Client: The target is a calcium-binding protein from Cyanophyceae: MTSTLEAGSTVPLFISDFEGAMFFDEPQEGGGIFAVGQEDQTNILIFGDTNDVAAGGDEVDIIMAGAGNDNIMGAEGTDFMFGGFGDDVVRGGLGDDVVVGNQGSDLLIGGGGSDVFEFFADQFEAGDFDILLDFEKGEDSILIVGTNDAAYDVATGLLSVDGSEVAILAAGLDLNITPAASTVVLS

The starting design is a 65-residue minibinder: ERISRVYTEEPVVREGDELVITQRDGKYSLRLRLRIDEDGDALIVKIVDRFGDRERIHEVVLPKR

What does the site look like?

Consultant: The binder's strands lie across a hydrophobic face formed by target I46, I62, M64, F80, F82 and F120, bordered by polar residues including N102, E118 and D122. All structures and binding outcomes here are computational estimates, and none has been measured. Each trial makes a substitution in the template, meaning the best design so far.

Client: What does D41N do?

Consultant: Predicted affinity is about the same. This loop residue only grazes target F18 as either acid or amide, so its charge seems to matter little. The starting design remains the template.

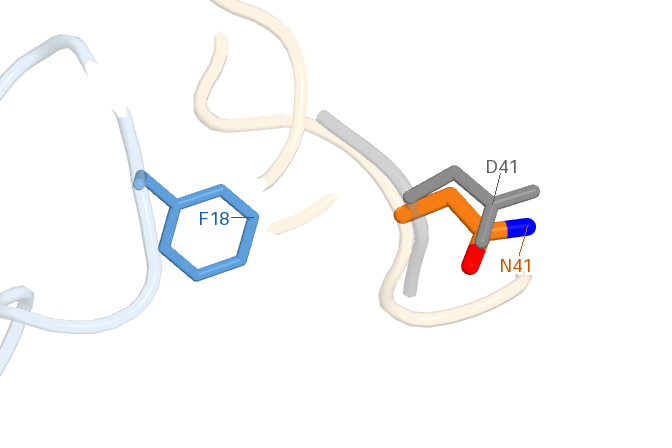
D41N near target F18, with the old side chain gray, the new one orange and target residues blue. These views use one predicted model apiece and draw its polar contacts as dashes; the text goes by what most predictions agree on, which may be fewer bonds.

Client: And A42D, next door?

Consultant: It comes out level in the prediction and is not kept. Alanine, on strand 5, brushes target F18, while aspartate finds no lasting partner. Binder R65 loses its backbone hydrogen bond to target D17 at no evident cost.

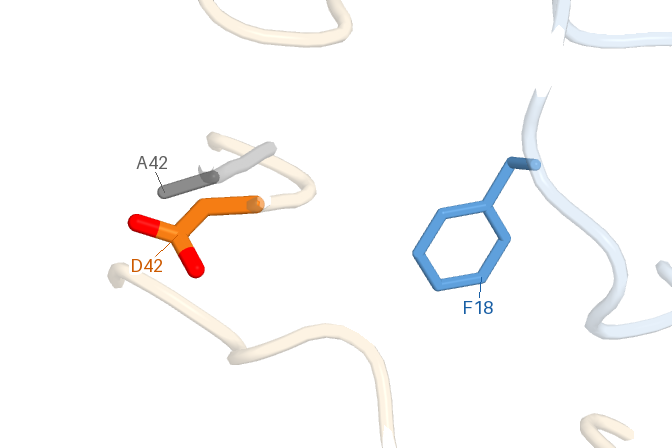
A42D near target F18.

Client: How about I47W?

Consultant: That is predicted to impair binding. On strand 5, isoleucine rests against target I62, F80 and F82. The variant cannot be placed reliably, so I can only infer that tryptophan is too bulky for that space.

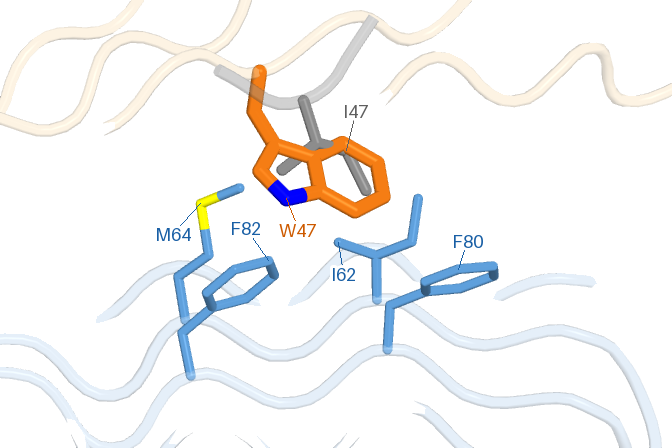
I47W with target I62, M64, F80 and F82.

Client: What happens with L32W?

Consultant: Predicted affinity is lower. Leucine on strand 4 meets target M64, a natural pairing of flexible hydrophobic side chains. A rigid indole may fit poorly, though its modelled position is too uncertain to tell.

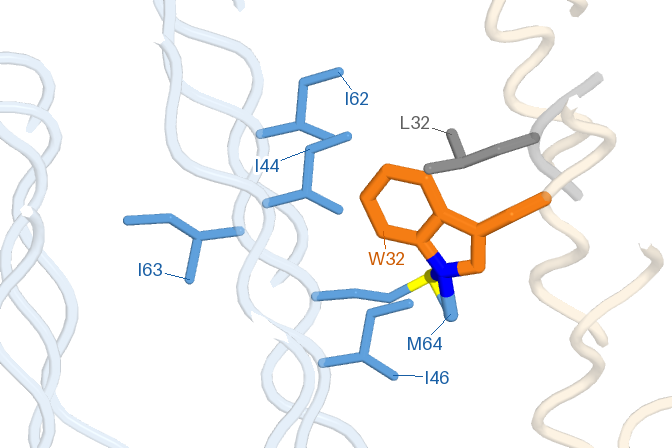
L32W with target I44, I46, I62 and M64.

Client: And F51R?

Consultant: The prediction is essentially unchanged, so the template stands. Phenylalanine on strand 5 lies against target Q103, F120, D122 and Q123. Arginine keeps all but Q103, hydrogen-bonds to the D122 backbone and forms salt bridges with target D122 and E125. Binder Y28, R54 and R56 lose some packing, which may offset those gains.

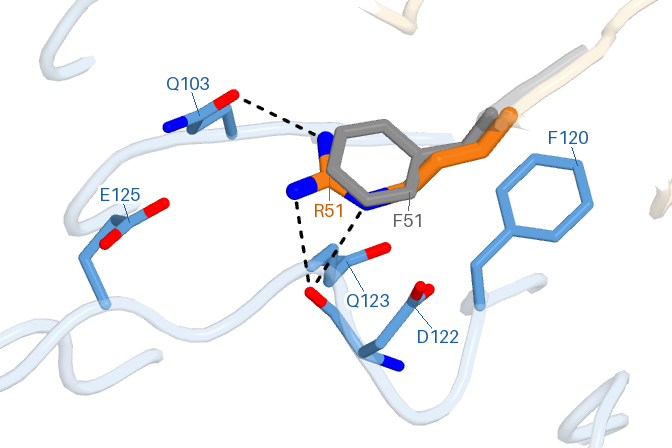
F51R with target Q103, F120, D122, Q123 and E125.

Client: How does L43F compare?

Consultant: It roughly ties in the prediction and is set aside. Leucine on strand 5 touches target F18, and phenylalanine also reaches D17. In an apparently even trade, the losses include binder I36's contact with F18 and binder D49's hydrogen bond to target N102.

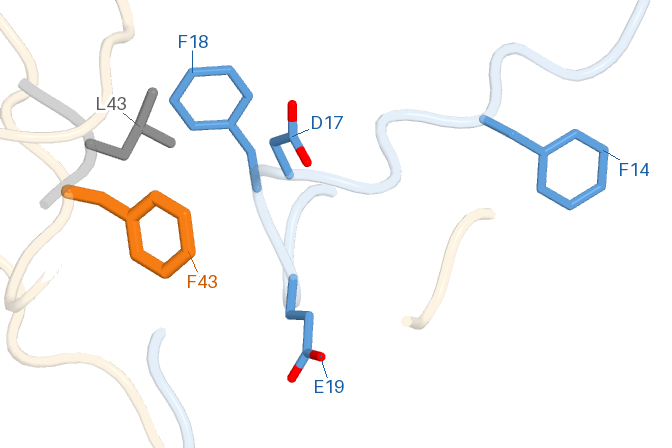
L43F with target F14, D17, F18 and E19.

Client: What about Y28H?

Consultant: Predicted affinity is higher, and Y28H enters the template. Both residues, on strand 4, touch and hydrogen-bond to target N102, but histidine gives up tyrosine's contact with target G84. A smaller polar ring may suit this rim, although no new contact explains the gain.

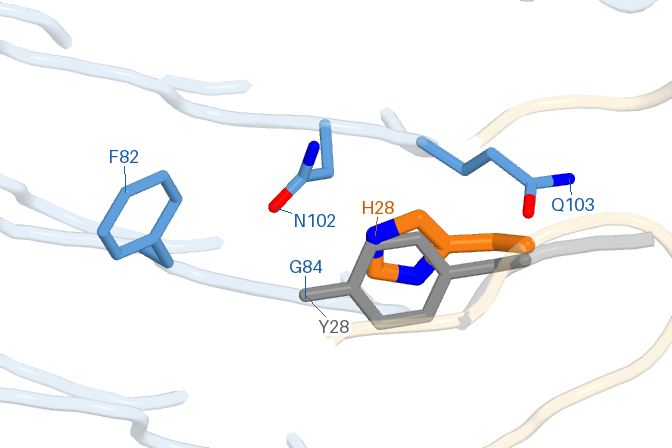
Y28H with target F82, G84, N102 and Q103.

Client: What does H58S do?

Consultant: It comes out far behind in the prediction. Histidine on strand 6 covers target F80 and V98 while hydrogen-bonding to E118. Serine is probably too short to do both jobs, but the variant has no dependable structure to check.

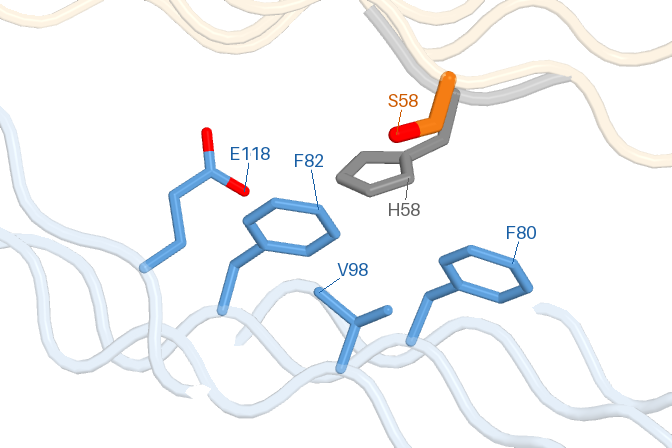
H58S with target F80, F82, V98 and E118.

Client: And E55V?

Consultant: This is predicted to improve binding, and it joins Y28H in the template. Either residue, on strand 6, only skims target F120 and V145. The binder shifts, however: its V6 and T8 now meet target I44 and I46 respectively, and its Y7 makes a backbone hydrogen bond with I46. Valine's preference for strands may help, but local contacts don't explain the result.

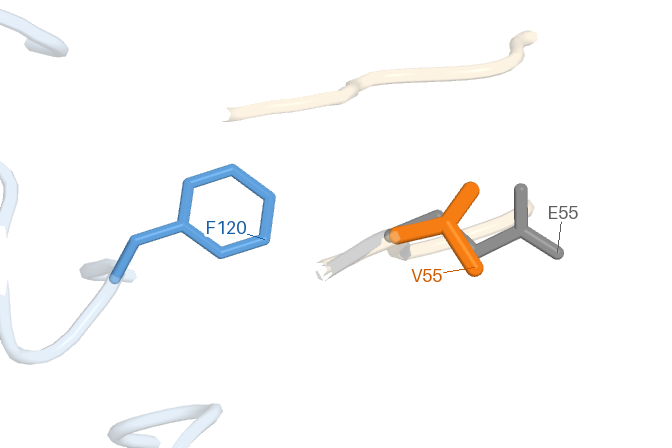
E55V near target F120.

Client: How does I47W fare on this template?

Consultant: Predicted affinity is far lower. Isoleucine's fit against target I62, F80 and F82 again gives way to an uncertain arrangement. A loss in both backgrounds suggests that room here is limited.

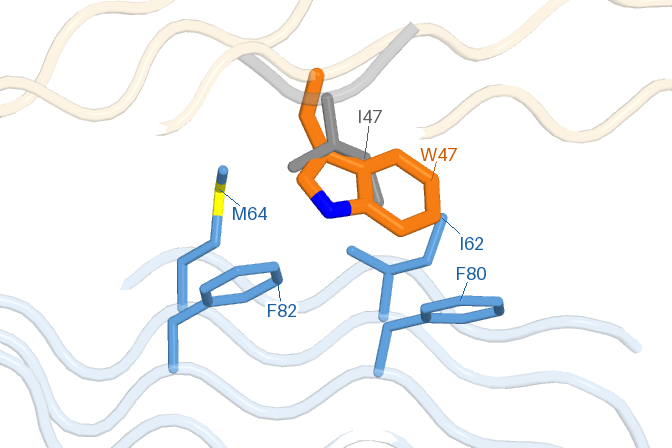
I47W with target I62, M64, F80 and F82.

Client: What about T8F?

Consultant: It comes out behind in the prediction. Threonine on strand 1 sits against target I46, which phenylalanine hardly reaches. Binder R5 gains a backbone hydrogen bond to target F24, but binder Y7 and E9 lose theirs to I46, and binder V6 leaves target I44. The ring may disturb the strand pairing.

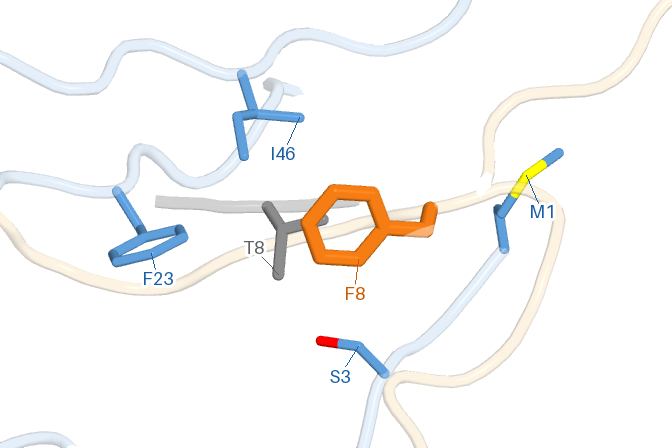
T8F with target M1, S3, F23 and I46, the old binder overlaid on the new pose.

Client: And Q23W?

Consultant: It is predicted to impair binding severely. Glutamine on strand 3 leans on target I46 and M64 and hydrogen-bonds to the backbone of F47 and M64. Tryptophan lies against target G66 and A67 instead, without those bonds, which suggests that the amide is an anchor.

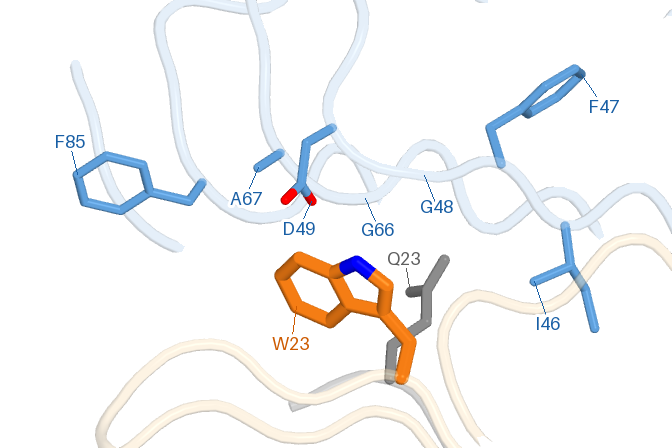
Q23W with target I46, F47, G66 and A67.

Client: What happens with V12I?

Consultant: Predicted affinity is lower. In this loop, valine grazes target S3, T4 and L5, while isoleucine gains packing and a backbone hydrogen bond with L5. Yet the binder moves, losing the V6, Y7 and T8 contacts that came with E55V. That loss probably outweighs the local gain.

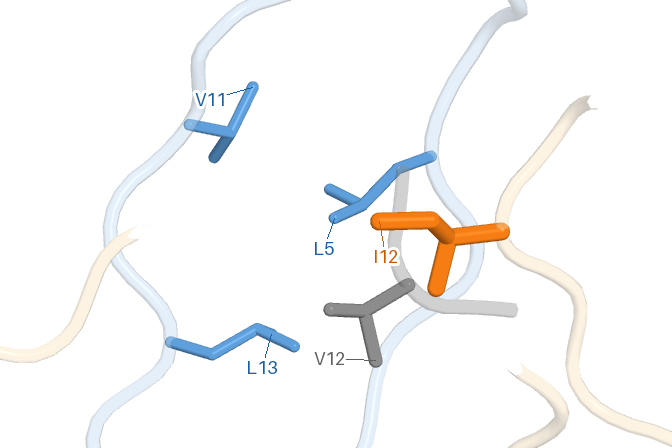
V12I with target L5, V11 and L13.

Client: How about A42S?

Consultant: It falls behind in the prediction. Serine, like alanine, scarcely meets target F18, so nothing local explains this. The same V6, Y7 and T8 contacts disappear, and binder E9 approaches the like-charged target D49, either of which may contribute.

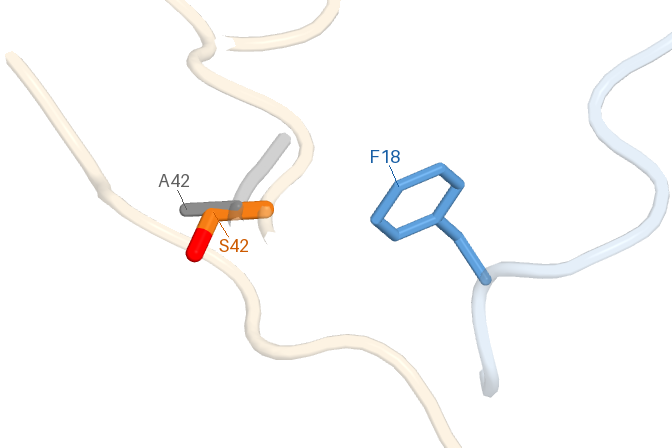
A42S near target F18.

Client: And S4V?

Consultant: Predicted affinity is far higher, and the substitution is kept. Serine on strand 1 only brushes target F18, G20 and T42. Valine nestles against target T42 and I44 and makes backbone hydrogen bonds with A21 and F23. As the binder shifts, its R5 forms a salt bridge with target D25, and its V6 pairs with the target F23 backbone. A hydrophobic, beta-branched residue plausibly holds this strand in register.

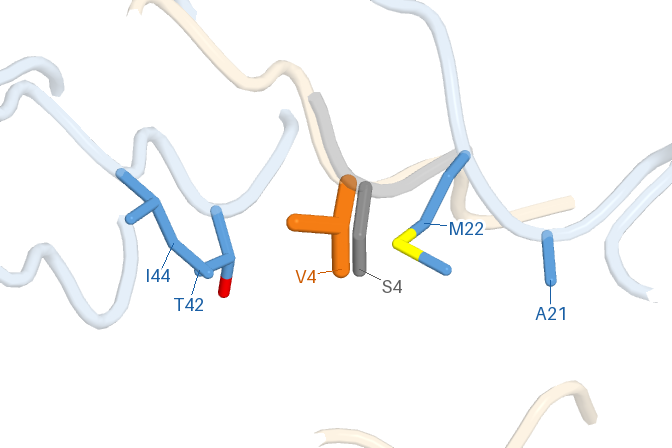
S4V with target A21, M22, T42 and I44.

Client: Which design is best overall?

Consultant: The one carrying S4V, Y28H and E55V, which comes out far ahead of the start in the prediction and has a confidently modelled interface: ERIVRVYTEEPVVREGDELVITQRDGKHSLRLRLRIDEDGDALIVKIVDRFGDRVRIHEVVLPKR

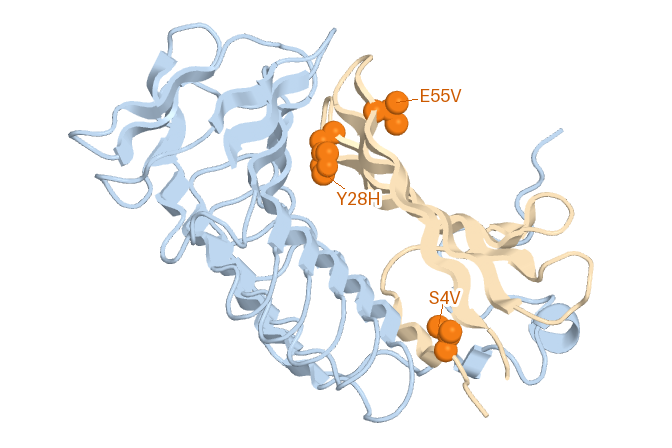
The final complex, with the target pale blue, the binder pale orange and the S4V, Y28H and E55V side chains as orange spheres.

Client: So what does this target want from a binder?

Consultant: The predictions favor backbone pairing from binder positions 4 through 9, running between target A21 to D25 and T42 to I46, with valine at 4 and threonine at 8. Over the hydrophobic face, they favor moderately sized aliphatic side chains at binder 32 and 47. Around it, they favor residues that both pack and hydrogen-bond: binder Q23 to the target backbone, H28 to target N102, and H58 to target E118. Valine at binder 55 seems to help indirectly, while 41, 43 and 51 tolerate the substitutions tried.

They argue against tryptophan at binder 23, 32 or 47, phenylalanine at 8 and serine at 58. Even mild substitutions such as V12I and A42S deserve caution when the model shows strand 1 loosening from target I44 and I46.